User: How does this nanobody sit on its target, the ribonuclease P protein component from Thermodesulfobacteriaceae?

Target: MSSLKKEGLSSKERLTLNKDFKRVFKEGKKIWVGRHLLIIYCPNQLGLRRLGLVVSGKIGKAVERNKVKRLLRELFRKNKELFPEGVDLIMIPHPNLKNLSYGELLELVRKNLSSGRNRNLNAEKTFA

Starting nanobody: QVQLVESGGGLVQAGGSLRLSCAASGSISSKHTMGWYRQAPGKQRELVAAIYSDGGTNYADSVKGRFTISRDNAKNTVYLQMNSLKPGDTAVYYCNLAEGRRWTVLSYWGQGTQVTVSS

Computed backbone of the complex, before any changes:
Amino acid sequence: MSSLKKEGLSSKERLTLNKDFKRVFKEGKKIWVGRHLLIIYCPNQLGLRRLGLVVSGKIGKAVERNKVKRLLRELFRKNKELFPEGVDLIMIPHPNLKNLSYGELLELVRKNLSSGRNRNLNAEKTFA
Amino acid sequence: QVQLVESGGGLVQAGGSLRLSCAASGSISSKHTMGWYRQAPGKQRELVAAIYSDGGTNYADSVKGRFTISRDNAKNTVYLQMNSLKPGDTAVYYCNLAEGRRWTVLSYWGQGTQVTVSS
Repeated sequence: MSSLKKEGLSSKERLTLNKDFKRVFKEGKKIWVGRHLLIIYCPNQLGLRRLGLVVSGKIGKAVERNKVKRLLRELFRKNKELFPEGVDLIMIPHPNLKNLSYGELLELVRKNLSSGRNRNLNAEKTFA
Repeated sequence: QVQLVESGGGLVQAGGSLRLSCAASGSISSKHTMGWYRQAPGKQRELVAAIYSDGGTNYADSVKGRFTISRDNAKNTVYLQMNSLKPGDTAVYYCNLAEGRRWTVLSYWGQGTQVTVSS
């Protein structure tokens, strides 16, 4: 059994390199969560989810931007099963996201995303 | 759908070279990723190398400087040039193609090709 935290956000789960952000922006699929959040994602061939955040100055001052970043990281780390495995994801909040509680954001995510999420990232064929 | 056909495996002496090919056919998205994985008996599969639609690459530390992944987009074929082969590179090598869909990823695997490196 893995010792990884179910709700943790390890360094392996963070998108940090500029080349990786550029790839996701260029080639990723886009999905909107209401009018509050844009998620861009693409396969990474790593077998794990990696999260990057792009929070613009339009959100507000540093305190407000950091609040939004914490909210999005919490959403991801507490609800990893809602996101496809083996993808790099970039989350880009609209300024109006700062007006949502965690519970409101989570409810919007669940309503706007398939409950089945990615059932089978590797299901077409399986390693022995 | 998508079919992947690997070729180029075989028996080679340590220090030798092999070139693996993986030809993809079917209804393939223009924005997909491909990768080579390997699995030795009794071990878990591991990523060897990946190549992305933008030409970027990623390599396992154990093969950096010895293996090179490349792609011919016109033929939808990915290659793995394997130089300075070691007995520890002995495994079944699998090709993978992955493409994003609406809130999901489709992933396809080949049947694998055996690479055996004798000492």

Advisor: Every structure and binding effect described here is computed, not measured. Numbering runs sequentially along each chain, without an antibody scheme.

The binder's T33, Y37 and N96 hydrogen-bond to Q45 in a target loop, and binder A50 rests against it. The binder's K31 in CDR1 and Y52 and D54 in CDR2 meet the target helix carrying R23, K26 and E27. In CDR3, W103 nestles among target residues including I31, Y41, F83 and L113, while S107 pairs backbones with target L121.

User: Compared with the start, does the N96F and A98K version have better predicted binding?

Advisor: No, predicted binding declines sharply. Originally, these CDR3 residues hydrogen-bond to target Q45 and touch target P43, respectively. The variant has no reliable pose. Losing the polar partner or crowding the loop could be responsible, but this trial cannot separate them.

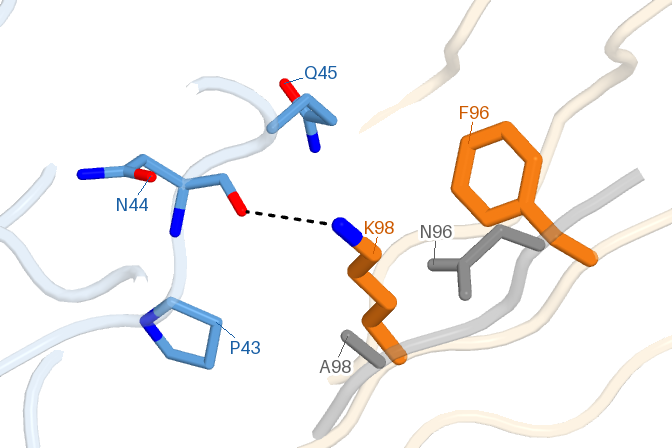
N96F and A98K are shown near target P43, N44 and Q45, with old side chains gray, new ones orange and target residues blue. Only one of the repeated predictions is pictured each time, with dashes for its possible hydrogen bonds; only those that persist from model to model count as bonds in the text.

User: Is Y52R a predicted gain, loss or neutral for binding?

Advisor: A large predicted loss. The CDR2 tyrosine lies against target R23 and N44 and hydrogen-bonds to the N44 backbone. With arginine, the binder cannot be placed confidently, perhaps because it brings positive charge beside target R23.

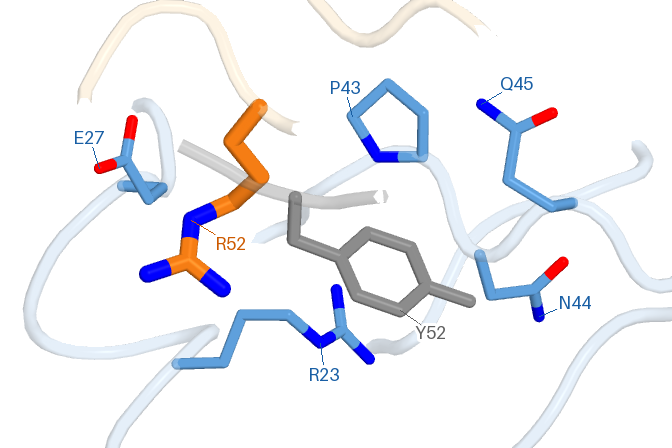
Y52R is shown with target R23, E27 and N44.

User: Would you class G100I as affinity-enhancing, affinity-reducing or neutral in the predictions?

Advisor: Affinity-enhancing, as modelled, so it becomes the current lead. The CDR3 glycine only grazes target K29 and P43, whereas isoleucine settles against both, plus Y41 and C42. Its branched hydrocarbon probably fills vacant space. Nearby contacts rearrange, and binder W103 gains a hydrogen bond to the target S114 backbone.

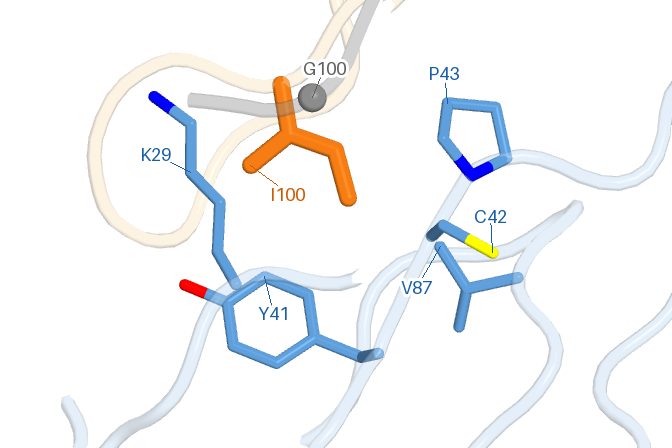
G100I is shown with target K29, Y41, C42 and P43.

User: After T104G, does predicted binding go down?

Advisor: Yes, it is predicted to fall. The CDR3 threonine leans on target R117 and R119. Glycine trades this for a backbone hydrogen bond to target Y41, and binder V105 moves from target P84 to P43. Lost packing and a looser loop may outweigh the new bond.

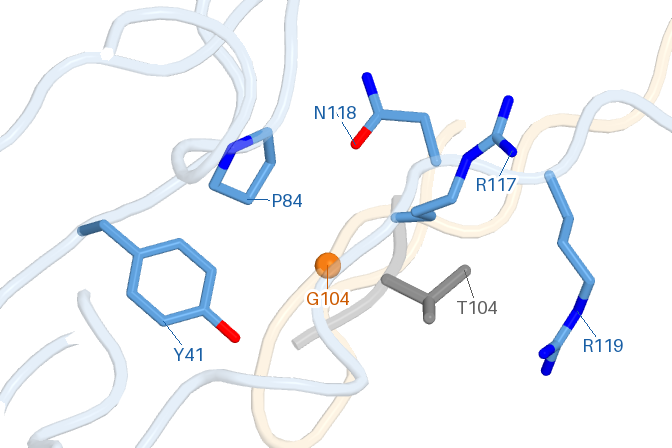
T104G is shown with target Y41, P84, R117 and R119.

User: Do A50K and D54S improve predicted binding over the current lead?

Advisor: No, computed binding drops steeply. In the lead's CDR2, A50 touches target Q45 and D54 touches target R23 and E27. No dependable pose emerges for the variant. Lysine may be too long for its place, or the aspartate's charge may be missed.

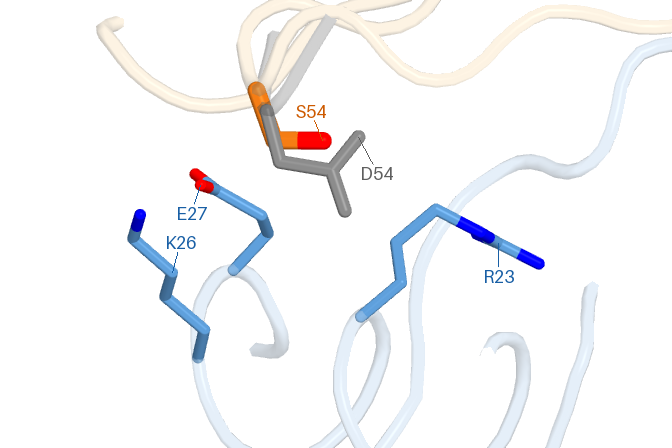
D54S is shown near target R23, K26 and E27, with the variant overlaid on the earlier design's pose.

User: How would you label Y108N: gain, loss or neutral?

Advisor: A loss in predicted binding. Both residues at this CDR3 position touch target L121, but neighbouring binder W109 loses its hydrogen bonds to target N120 and L121. The aromatic ring probably suits leucine better than a small amide does, steadying this stretch.

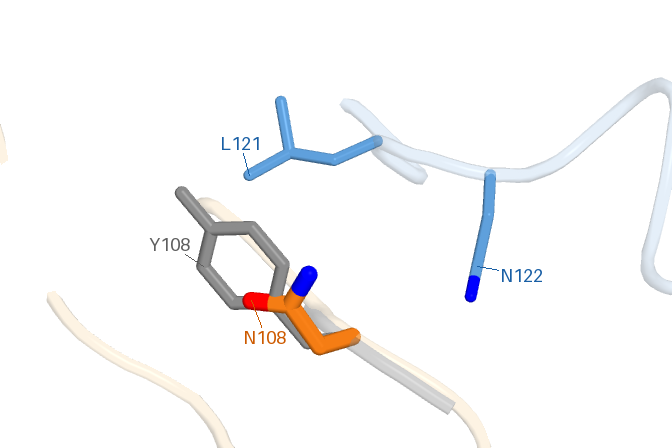
Y108N is shown with target L121 and N122.

User: Is K31P with D54Y expected to enhance affinity, reduce it or leave it alone?

Advisor: It enhances predicted affinity, and both changes join the current lead. Binder K31 touches target E27 and hydrogen-bonds to the K26 backbone. Proline gives up that bond but adds contact with target K29, C42 and P43. Binder position 54 shifts from target R23 to K26, keeps touching E27 and gains a backbone hydrogen bond to it.

The two rings may supply enough packing to offset the hydrogen bonds lost from binder Y52 to target N44 and binder S53 to target E27. Neither change can be credited alone.

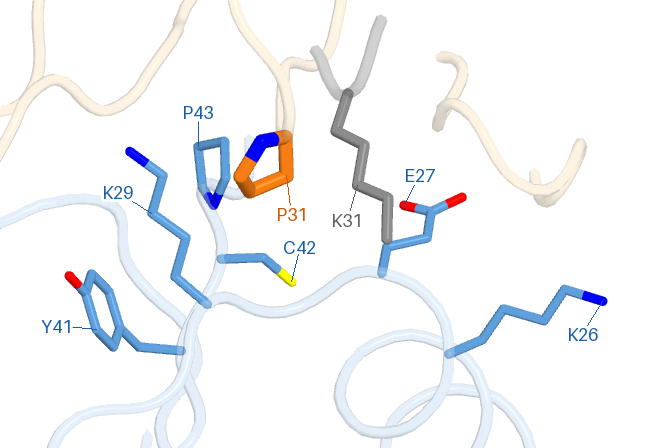
K31P is shown with target E27, K29, C42 and P43.

User: Compared with the current lead, is the Y52H and S53M version predicted to bind better?

Advisor: Yes, predicted binding improves, and both changes are carried forward. Histidine keeps the tyrosine's contact with target R23. Methionine touches target E27 as serine does, and adds a hydrogen bond to it through its own backbone, while binder P31 loses touch with that glutamate. Together they may seat CDR2 better on the helix.

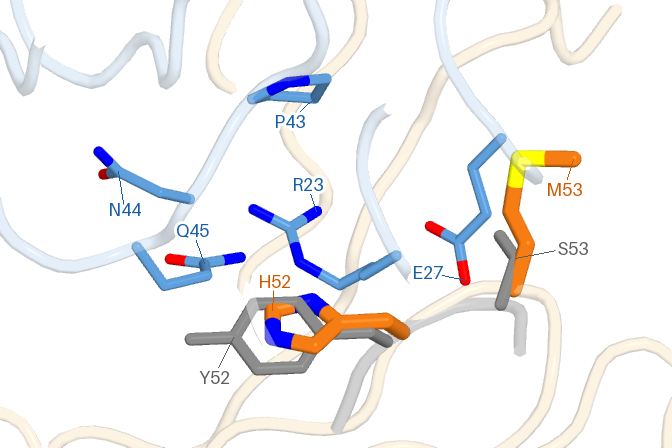
Y52H and S53M are shown with target R23, E27 and N44.

User: Gain, loss or neutral for M34F with R102G?

Advisor: Neutral for predicted binding, so the current lead stays. CDR1 position 34 only brushes target Q45 either way. In CDR3, R102 has no lasting contact, while glycine makes a backbone hydrogen bond to target Y41. That may be cancelled by binder I100 leaving target C42 and V87, and binder W109 losing its bond to target N120.

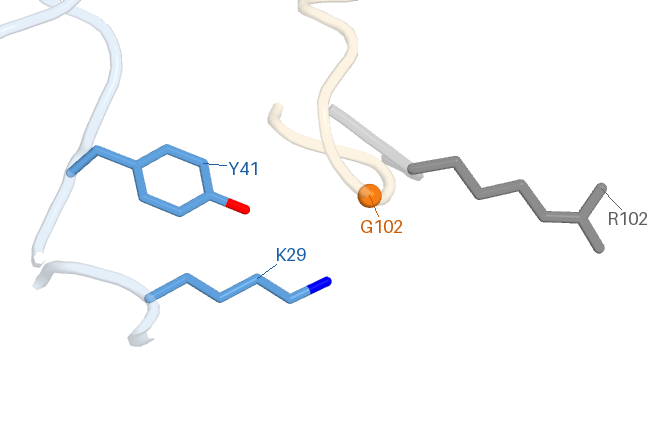
R102G is shown with target K29 and Y41.

User: How would you classify the affinity effect of L97M with A98G?

Advisor: Affinity-reducing, by prediction. These CDR3 positions at most skim target P43 and Q45, before and after. Yet the pose shifts, and binder M53, I100 and W103 lose interactions with target E27, V87 and S114, respectively. The original pair may support the loop's shape.

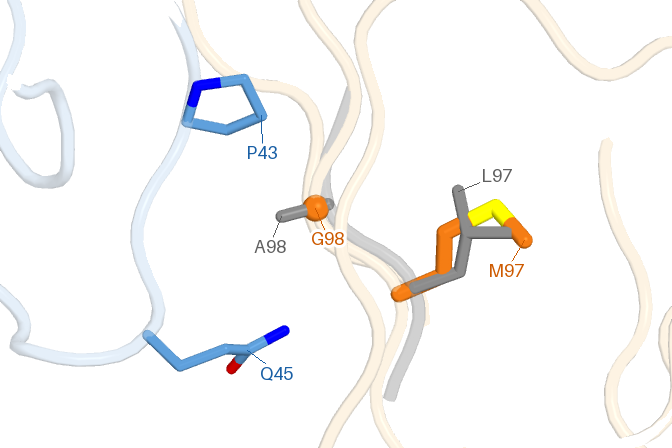
L97M and A98G are shown with target P43 and Q45.

User: Does predicted binding go down after T33S and M34W?

Advisor: No, it is predicted to stay about level, and neither is kept. In CDR1, serine retains threonine's contact with target P43 and backbone hydrogen bond to Q45, but loses its packing against N44 and Q45. Tryptophan, like methionine, hardly reaches target Q45. Gains elsewhere, including at target F127, may balance the losses.

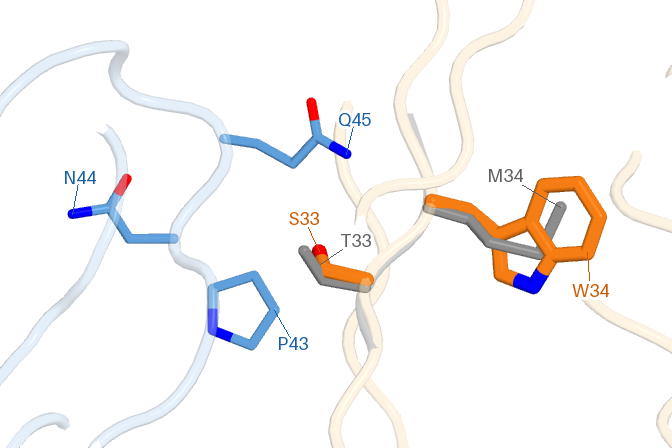
T33S and M34W are shown with target P43, N44 and Q45.

User: Do H52L and Y54I improve on the current lead?

Advisor: No, predicted binding is far weaker. The new CDR2 residues keep the same contacts with target R23, K26 and E27, so these do not explain the drop. Elsewhere, binder Y37 and L47 each lose an interaction with target Q45, and binder M53 loses its bond to target E27. Flat rings may seat this region better than branched chains.

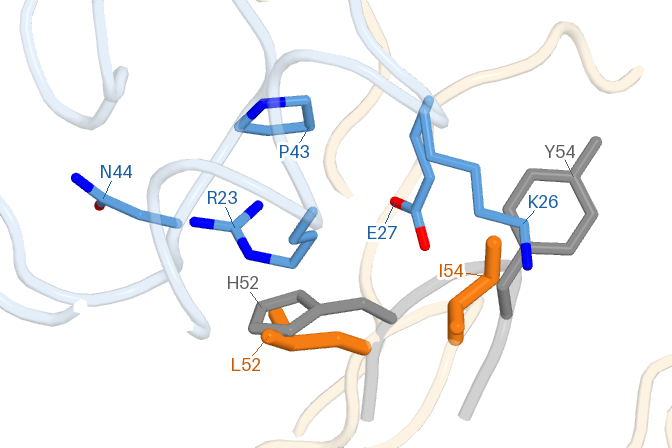
H52L and Y54I are shown with target R23, K26 and E27.

User: What label does R102G get alone: gain, loss or neutral?

Advisor: Neutral in the binding prediction, and it is not kept. Replacing the unengaged arginine again adds a backbone hydrogen bond to target Y41. Binder I100 again leaves target C42 and V87, and binder L106 leaves target L121. An extra hydrogen bond need not bring a net benefit.

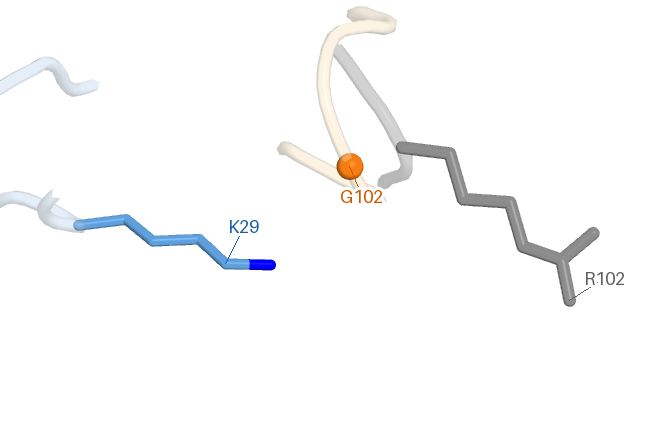
R102G is shown with target K29.

User: Is M53A with T104G affinity-enhancing, affinity-reducing or neutral, as modelled?

Advisor: It reduces modelled affinity. Alanine loses methionine's backbone hydrogen bond and most of its contact with target E27. Glycine gives up threonine's packing against target R117 and R119, only grazing P84 and R117. T104G alone also fares worse on an earlier lead, so the share due to M53A is unclear.

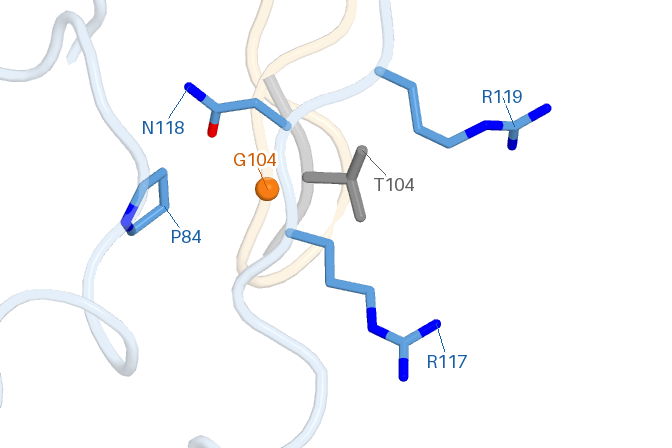
T104G is shown with target P84, R117 and R119.

User: With P31D and T104Q, is binding expected to go down?

Advisor: Yes, predicted binding falls a long way. In the current lead, P31 rests on target K29, C42 and P43, and T104 on target R117 and R119. The variant has no trustworthy placement. Aspartate may suit proline's partly nonpolar patch poorly, or glutamine may fit badly in threonine's place.

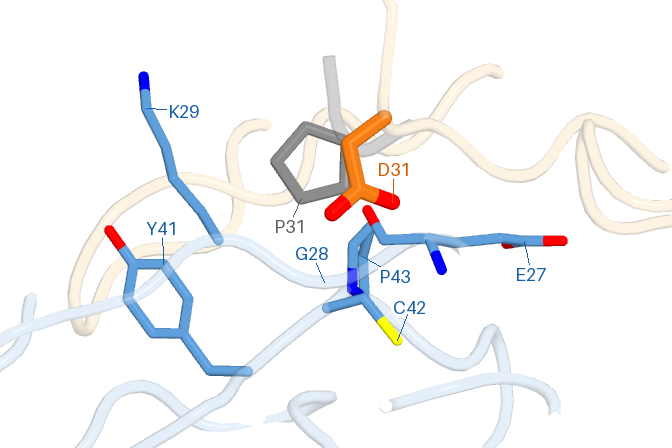
P31D is shown near target K29, C42 and P43, with the variant overlaid on the earlier design's pose.

User: Does the T33W and G35H version improve predicted binding over the current lead?

Advisor: No, predicted binding declines greatly. In CDR1, T33 lies along target P43, N44 and Q45, and G35 just reaches target Q45. The variant's pose is uncertain, plausibly because two bulky rings crowd the space that receives this loop.

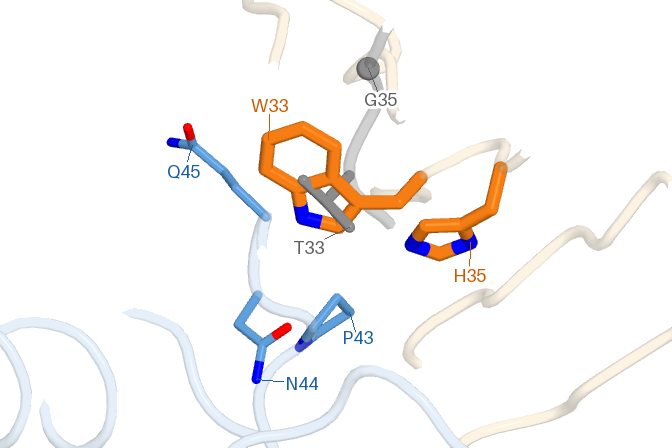
T33W and G35H are shown with target P43, N44 and Q45.

User: Which design comes out best overall?

Advisor: The one carrying K31P, Y52H, S53M, D54Y and G100I. It is predicted to bind far better than the start, with a confidently modelled interface.

Final nanobody: QVQLVESGGGLVQAGGSLRLSCAASGSISSPHTMGWYRQAPGKQRELVAAIHMYGGTNYADSVKGRFTISRDNAKNTVYLQMNSLKPGDTAVYYCNLAEIRRWTVLSYWGQGTQVTVSS

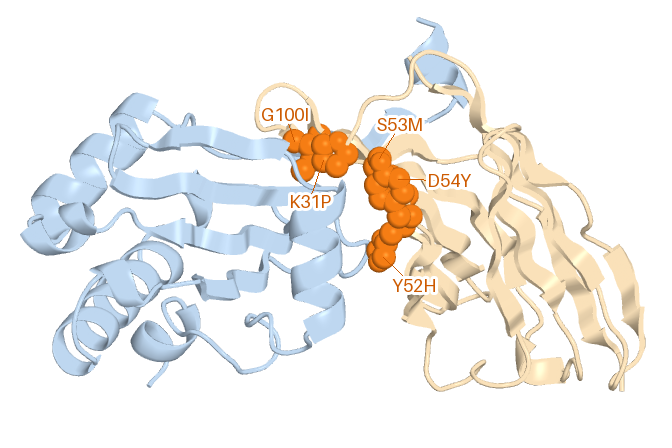
The whole final complex has the target in pale blue and the binder in pale orange, with side chains that differ from the start as orange spheres.

User: What does this target want from a binder?

Advisor: The predictions favor a snug, polar berth for target Q45, with hydrogen bonds from binder T33, Y37 and N96 and a small A50 alongside. Nonpolar binder residues P31 and I100 cover target C42 and P43, with isoleucine's benefit shown on its own. Against the target helix, they favor binder H52, M53 and Y54 in combination.

In CDR3, the favored design keeps the large aromatic W103 in the target's hydrophobic patch, although no trial varies it. The binder stretch from T104 to W109 runs along target R117 to L121 with backbone pairing, and prefers threonine at 104 and tyrosine at 108. Binder positions 34 and 102 tolerate the changes tried.

In the binder, the predictions argue against arginine at 52, glycine at 104 and asparagine at 108. Less directly, paired changes warn against disturbing L97 and A98, putting aspartate at 31, replacing both CDR2 rings with branched chains, or adding bulk at 33, 35, 50, 96 or 98, around the target's Q45 loop.